How can a nanobody grip a surface that mixes oily helical side chains, charged groups and a beta strand? Nonpolar groups gain from burial, while polar ones need partners to replace the water they lose. The target posing this problem is an EthD domain-containing protein from Alphaproteobacteria. All structures and binding effects here come from computer prediction, not laboratory measurement.

Target: MAHATLIVTCSGGTYFDRDHYVDVHLPLALACWQRHGLESASAYFPRDADATDVSVGIYRFRDEDALHAALASAETEAVMADVPRFTDATVSRIVGTPL

Starting nanobody: DVQLVESGGGLVQAGGSLRLSCAASGFTARNYSSYWGRQAPGKGREWVSGIFSKNGATAYASSVKGRFTISRDNAKNTLYLQMNNLKPEDTALYYCVKLPLKRSGGVVTPDGPTYWGQGTQVTVSS

Predicted structure:
Amino acid sequence: MAHATLIVTCSGGTYFDRDHYVDVHLPLALACWQRHGLESASAYFPRDADATDVSVGIYRFRDEDALHAALASAETEAVMADVPRFTDATVSRIVGTPL
Amino acid sequence: DVQLVESGGGLVQAGGSLRLSCAASGFTARNYSSYWGRQAPGKGREWVSGIFSKNGATAYASSVKGRFTISRDNAKNTLYLQMNNLKPEDTALYYCVKLPLKRSGGVVTPDGPTYWGQGTQVTVSS
């Protein structure tokens, strides 16, 4: 089984509410994308105060087809609508699969 | 033994309102998400609205935002969905879901089985 990972990086901006991200956004993503094969959601925050990236989210999916189905789903609109509640940073995405 | 029982469905004319309830018993998880889903005839299941933290943060599918309001009464272990300005496309079996969660630092995962109610039918006529 080849898991697929969505890596979401937030960088820049003027605020990032870490508690909201972990306590609200990650649970929202699980509720919205569990039916699309999301297995776990993780948050990483830089240890250095001057880091350009302010957060990294790791979303592990059952497989690549599941990840793409989740991103294409109507539920993704609800997940993305939550973003302004915790940050105004630039959001970028990387989809990773094992070689 | 966990049970989720929905009520409040029925037949209503377009433009009307209904309030759904989901009473939970036997559910003891400390961390969880609660949400409403629906399934129209011949369609897949669709996420509708959820409550995702102790502070009651909420989210809505775009198709219902501004018309539906999710709320809860923790003392009664009851989840509510107020549905206003109903449309024929809202016709579906509505069910509540409780998703137990495990948090370990910044990692969130399901913590055991997802619990599902059997649903309550909402039918919106023109």
């Amino acid at each position: 089984m080849a898991h697929a990972t969505l890596i979401v990086t937030c960088s820049g901006g003027t605020y990032f509410d870490r508690d909201h991200y972990v306590d609200v956004h990650l649970p929202l993503a699980l509720a919205c994308w569990q039916r699309h094969g999301l297995e776990s959601a993780s948050a990483y925050f830089p240890r250095d105060a001057d880091a350009t990236d302010v957060s990294v989210g790791i979303y592990r999916f059952r497989d690549e087809d599941a990840l793409h189905a989740a991103l294409a789903s109507a539920e993704t609109e609800a997940v993305m609508a939550d973003v302004p509640r915790f940050t105004d940073a630039t959001v970028s995405r990387i989809v990773g699969t094992p070689l | 033994d966990v049970q989720l029982v929905e009520s409040g469905g029925g037949l209503v004319q377009a433009g009307g309102s209904l309030r759904l309830s989901c009473a939970a018993s036997g559910f003891t998880a400390r961390n969880y998400s609660s949400y409403w889903g629906r399934q129209a005839p011949g369609k897949g299941r669709e996420w509708v609205s959820g409550i995702f933290s102790k502070n009651g943060a909420t989210a809505y599918a775009s198709s219902v935002k501004g018309r539906f309001t999710i709320s809860r009464d923790n003392a009664k272990n009851t989840l509510y969905l107020q549905m206003n300005n109903l449309k024929p496309e809202d016709t579906a079996l509505y069910y509540c879901v409780k998703l137990p969660l495990k948090r370990s630092g910044g990692v969130v995962t399901p913590d055991g089985p997802t619990y599902w109610g059997q649903g309550t039918q909402v039918t919106v006529s023109s």

Numbering is sequential along each chain, not by an antibody scheme. Substitutions are made in the parent, the best nanobody so far, and carry forward only where stated.

## Candidate 1

Problem: How do phenylalanine 52 to tyrosine and threonine 114 to valine affect binding?

Solution: Very unfavourably, the prediction says. In CDR2, the new tyrosine keeps target Pro27 but trades Leu28 for Asp23. In CDR3, valine lacks the hydroxyl that hydrogen-bonds to target Gln34. Either loss could matter.

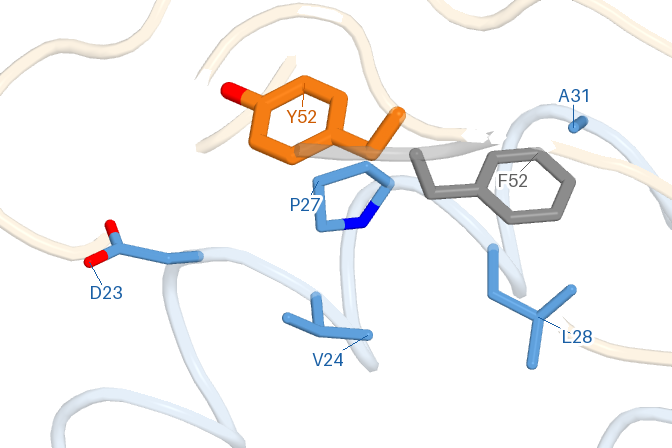
Phenylalanine 52 to tyrosine, old side chain gray and new orange, with target Asp23, Pro27 and Leu28 in blue. Throughout, dashed lines are the polar contacts of just the one model drawn; only those that persist from model to model count as bonds in the text.

## Candidate 2

Problem: Does binding get better or worse with serine 53 to alanine and arginine 103 to tyrosine?

Solution: Worse, by prediction. Binder position 53 has no steady contact either way. In CDR3, tyrosine rests on target Pro27, which probably cannot repay the loss of arginine's salt bridge to target Asp23.

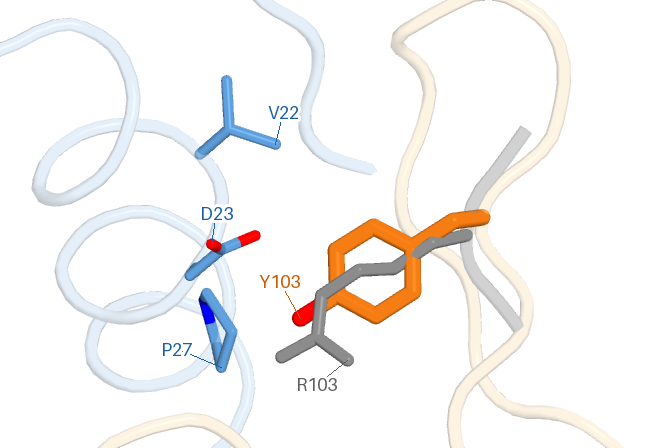
Arginine 103 to tyrosine, with target Val22, Asp23 and Pro27.

## Candidate 3

Problem: Do arginine 103 to lysine and valine 108 to threonine give the target a stronger partner?

Solution: No, a much weaker one is predicted. Lysine preserves the salt bridge. In CDR3, threonine keeps the backbone hydrogen bond to target Ala41 but loses Leu26, suggesting that a hydroxyl suits this oily patch poorly.

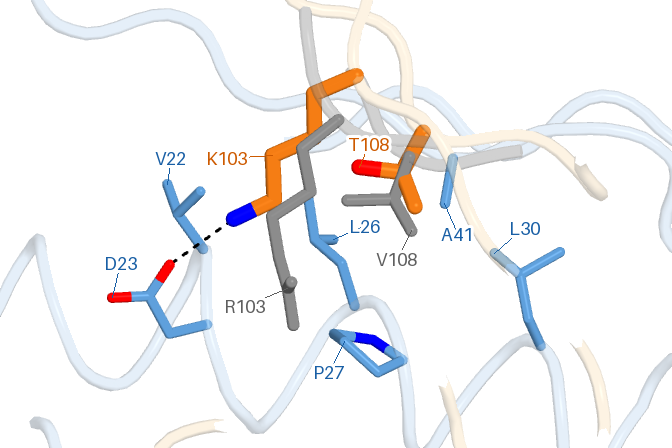
Valine 108 to threonine and arginine 103 to lysine, with target Asp23, Leu26 and Ala41.

## Candidate 4

Problem: Is the binder stronger or weaker with glycine 105 to isoleucine and glycine 106 to phenylalanine?

Solution: Weaker, as modelled. Isoleucine grazes target Val22, while phenylalanine reaches target Phe45 and retains the backbone bond to Ala43. These contacts do not explain the decline.

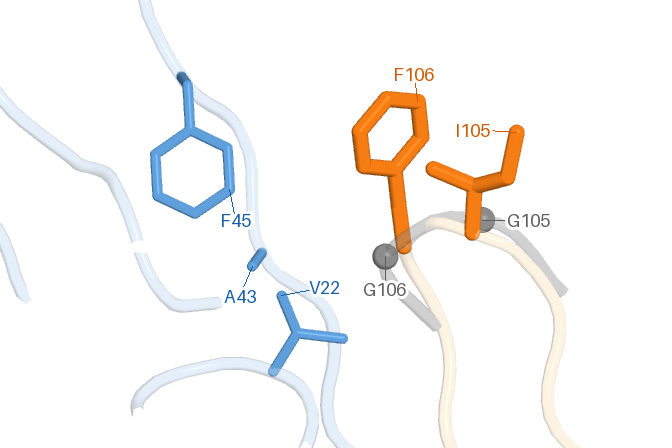
Glycine 106 to phenylalanine and glycine 105 to isoleucine, with target Val22, Ala43 and Phe45.

## Candidate 5

Problem: Up, down or flat: binding after alanine 59 to leucine and leucine 101 to threonine?

Solution: Far down, in the prediction. The parent's Ala59 (CDR2) and Leu101 (CDR3) lie against target Leu28 and Pro27 respectively. The candidate cannot be placed reliably, so crowding or lost hydrophobic contact remain guesses.

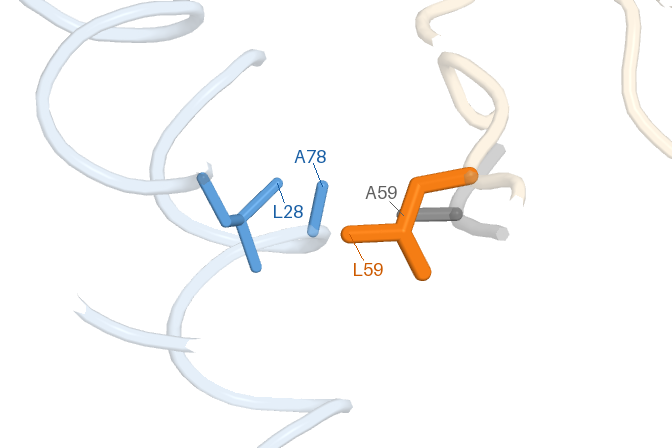
Alanine 59 to leucine, with target Leu28 and Ala78.

## Candidate 6

Problem: Is binding worse with arginine 103 to glycine and threonine 109 to isoleucine?

Solution: Yes, it is predicted to be worse. Isoleucine meets target Ser40 just as threonine does. Glycine gives up the salt bridge to target Asp23, the likelier cost.

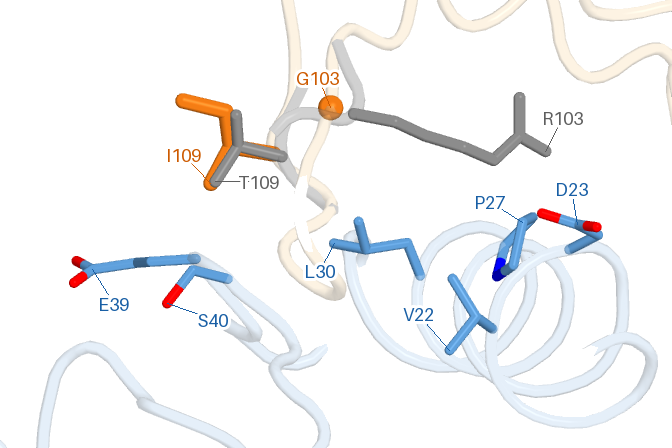
Threonine 109 to isoleucine and arginine 103 to glycine, with target Asp23 and Ser40.

## Candidate 7

Problem: What is the effect of leucine 101 to valine and valine 108 to methionine?

Solution: Predicted binding suffers greatly. The binder's shorter Val101 loses target Pro27 and only brushes Leu30. Methionine keeps the backbone bond but exchanges target Leu26 for Pro27. Both replacements are nonpolar, so shape seems to matter.

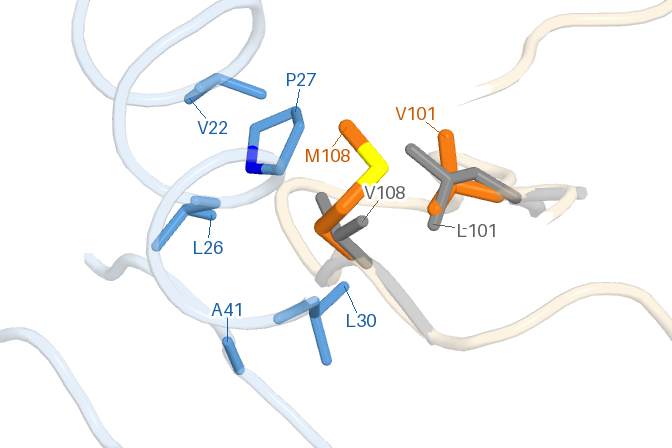
Valine 108 to methionine and leucine 101 to valine, with target Leu26, Pro27 and Leu30.

## Candidate 8

Problem: Does binding get better or worse with phenylalanine 52 to leucine and glycine 105 to tyrosine?

Solution: Better, by prediction, and both carry forward. Leucine settles against target Val24 and Pro27, and target Leu30 trades binder Val108 for Leu101. Tyrosine finds no lasting contact. A branched side chain may fit the helix better than a ring, though neither substitution is tested alone.

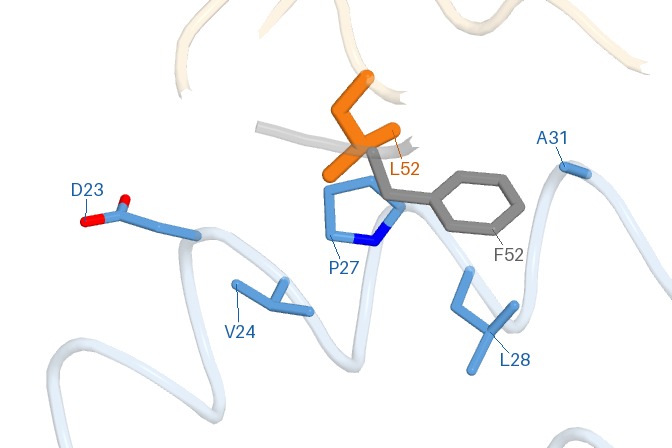
Phenylalanine 52 to leucine, with target Val24, Pro27 and Leu28.

## Candidate 9

Problem: Do serine 33 to alanine and leucine 99 to phenylalanine give the target a stronger partner?

Solution: Yes, a stronger one is predicted, and it becomes the parent. In CDR1, alanine sits against target Ala31, which serine only skims. In CDR3, phenylalanine covers target Ala31 and Gln34. Framework Trp47 leaves target Leu28, gaining Arg35 and a hydrogen bond to the Ala31 backbone. The pair may seat the helix more snugly.

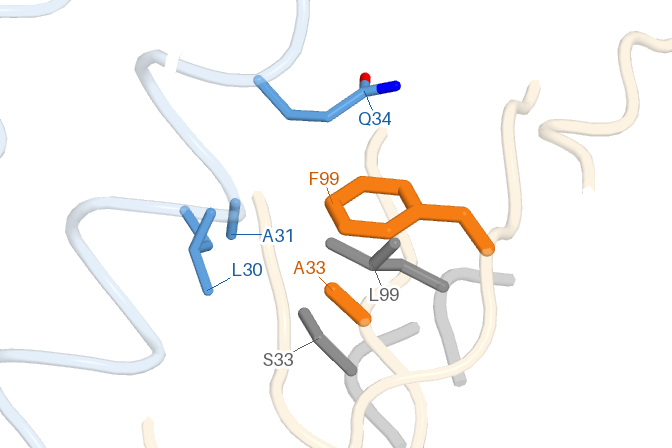
Leucine 99 to phenylalanine and serine 33 to alanine, with target Leu30, Ala31 and Gln34.

## Candidate 10

Problem: Is the binder stronger or weaker with alanine 33 to leucine and proline 110 to tyrosine?

Solution: Much weaker, as modelled. In CDR3, tyrosine hydrogen-bonds to the backbone of target Leu30 and Leu38, but the nanobody shifts. Leucine meets target Pro27 instead of Ala31, and binder Trp47 loses its new contacts. The added bulk probably disturbs the overall fit.

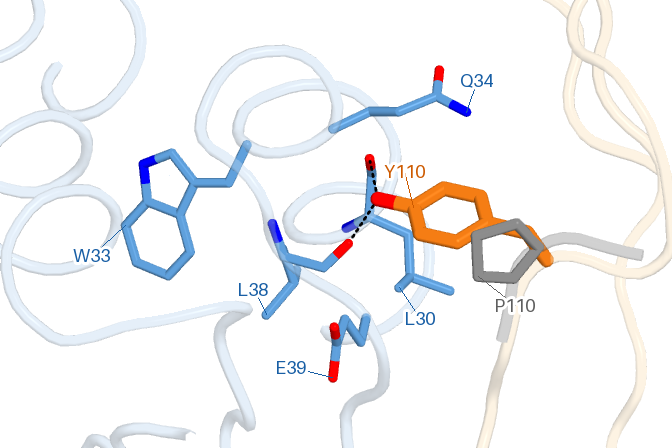
Proline 110 to tyrosine, with target Leu30, Gln34, Leu38 and Glu39.

## Candidate 11

Problem: Up, down or flat: binding after leucine 52 to tyrosine and phenylalanine 99 to leucine?

Solution: Sharply down, in the prediction. Tyrosine keeps the same neighbours, but binder Leu99 touches target Leu30 in place of Ala31 and Gln34. Binder Ala33 and Trp47 also release target Ala31, apparently undoing the earlier gain.

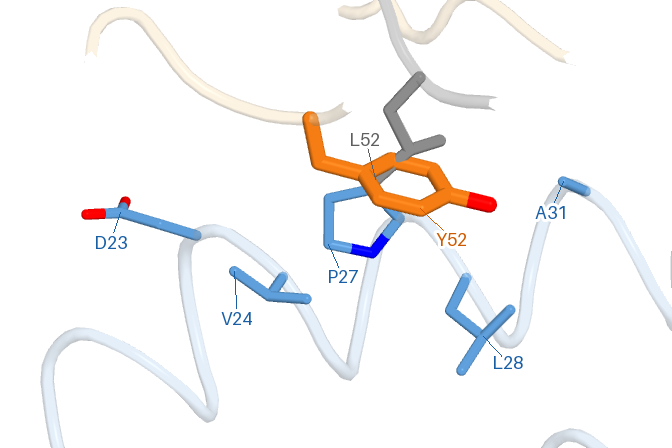
Leucine 52 to tyrosine, with target Val24, Pro27 and Leu28.

## Candidate 12

Problem: Is binding worse with serine 104 to arginine and tyrosine 105 to glycine?

Solution: No, it is predicted to be better, and both carry forward. Arginine makes no steady contact and glycine hardly reaches target Val22, but binder Gly106 regains its backbone bond to target Ala43. The benefit may be indirect, with glycine's flexibility letting CDR3 align with the strand.

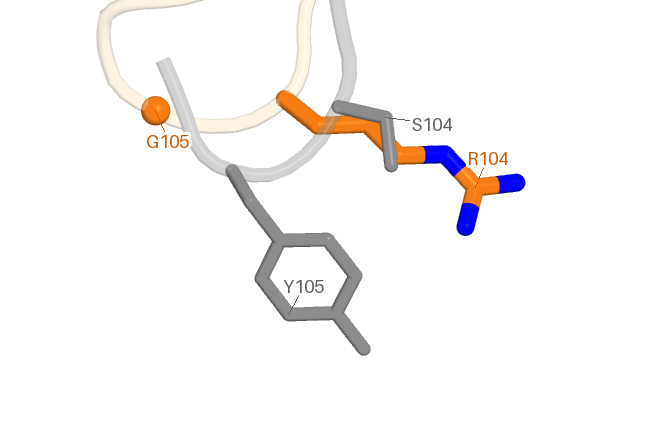
Tyrosine 105 to glycine and serine 104 to arginine, with no target residue close enough to draw.

## Candidate 13

Problem: How do phenylalanine 99 to tryptophan and threonine 109 to phenylalanine affect binding?

Solution: Very unfavourably, the prediction says. Tryptophan keeps the parent's contacts with target Leu30 and Gln34, and phenylalanine keeps target Ser40. Yet binder Ala33 and Trp47 lose target Ala31, so the larger rings may push their neighbours away.

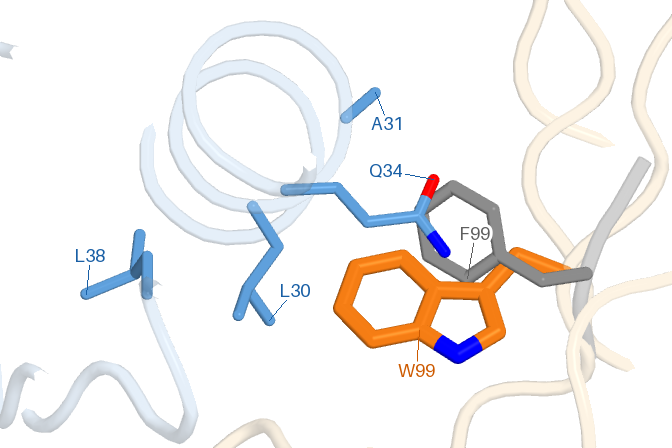
Phenylalanine 99 to tryptophan, with target Leu30, Ala31 and Gln34.

## Candidate 14

Problem: Does binding get better or worse with alanine 33 to serine and leucine 101 to phenylalanine?

Solution: Far worse, by prediction. Serine scarcely meets target Ala31, and phenylalanine lies on target Pro27 rather than Leu30. Binder Trp47 again loses its hydrogen bond. Added polarity, added bulk or both could be responsible.

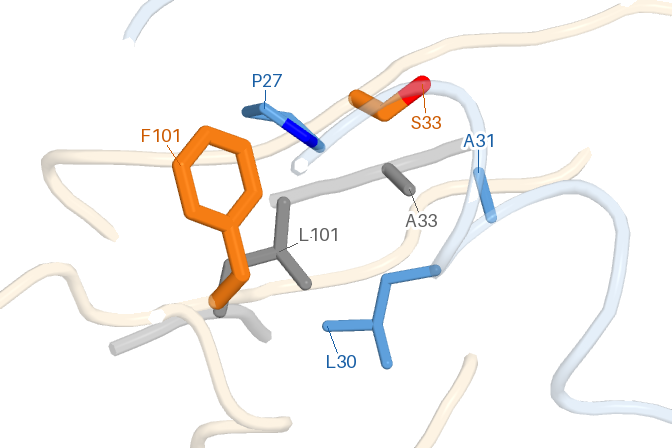
Leucine 101 to phenylalanine and alanine 33 to serine, with target Pro27, Leu30 and Ala31.

## Candidate 15

Problem: Do leucine 101 to phenylalanine and threonine 114 to leucine give the target a stronger partner?

Solution: No, a far weaker one is predicted. Phenylalanine again moves to target Pro27, and leucine touches target Gln34 without hydrogen-bonding. Framework Arg45 loses its backbone bond to target Arg35, and their positive charges now lie close, possibly repelling.

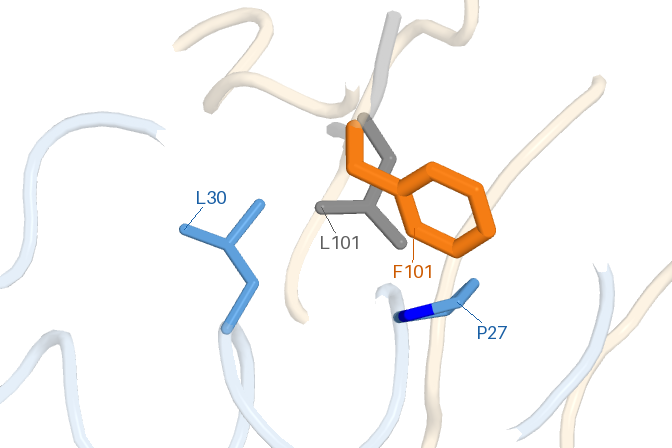
Leucine 101 to phenylalanine, with target Pro27 and Leu30.

## Candidate 16

Problem: Is the binder stronger or weaker with glycine 106 to arginine and proline 110 to arginine?

Solution: Neither; modelled binding is about equal, and the parent stays. Binder Arg106 keeps the backbone bond and adds packing against target Ala43 and Phe45, while binder Arg110 only grazes target Leu30. Gain and loss may cancel.

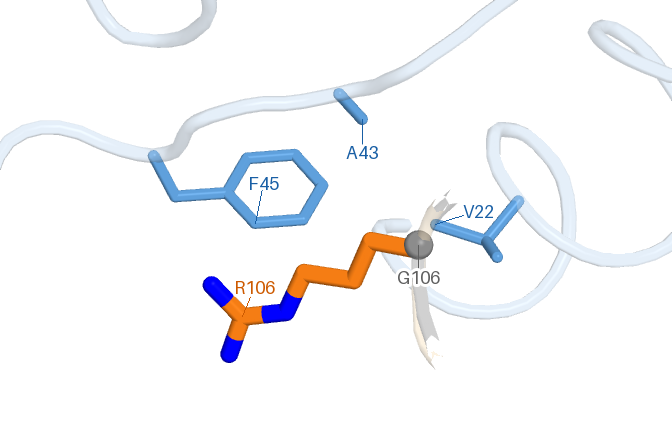
Glycine 106 to arginine, with target Val22, Ala43 and Phe45.

## The resulting design

Candidate 12 is the best overall, with a confidently modelled interface and far better predicted binding than the start. It carries serine 33 to alanine, phenylalanine 52 to leucine, leucine 99 to phenylalanine and serine 104 to arginine.

Final nanobody: DVQLVESGGGLVQAGGSLRLSCAASGFTARNYASYWGRQAPGKGREWVSGILSKNGATAYASSVKGRFTISRDNAKNTLYLQMNNLKPEDTALYYCVKFPLKRRGGVVTPDGPTYWGQGTQVTVSS

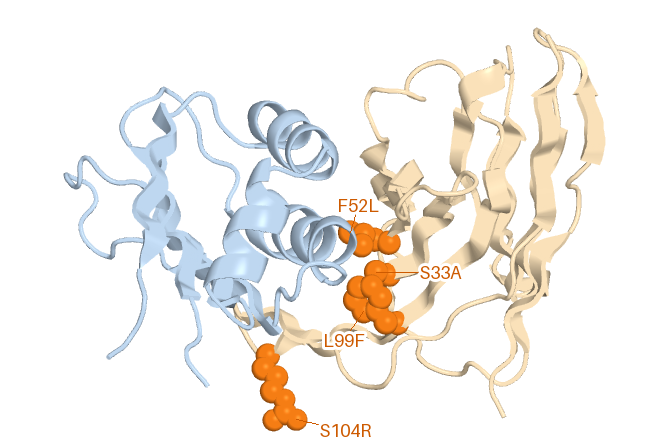
The final complex, target pale blue and binder pale orange, with side chains that differ from the start as orange spheres.

## What the target wants

Because substitutions come in pairs, preferences at single positions are inferred. Against the target helix from Val24 to Gln34, the predictions favour nonpolar binder residues of particular sizes: small Ala33, branched Leu52, Leu101 and Val108, and aromatic Phe99.

They also favour keeping the polar links from binder Arg103 to target Asp23, binder Thr114 to target Gln34 and binder Trp47 to target Ala31. The binder's backbone at 106 and 108 pairs with the target strand, perhaps helped by glycine at 105.

In the binder, the predictions argue against tyrosine at 52, tryptophan at 99, an uncharged residue at 103, a nonpolar one at 114, and changes of size or polarity at 33, 101 and 108.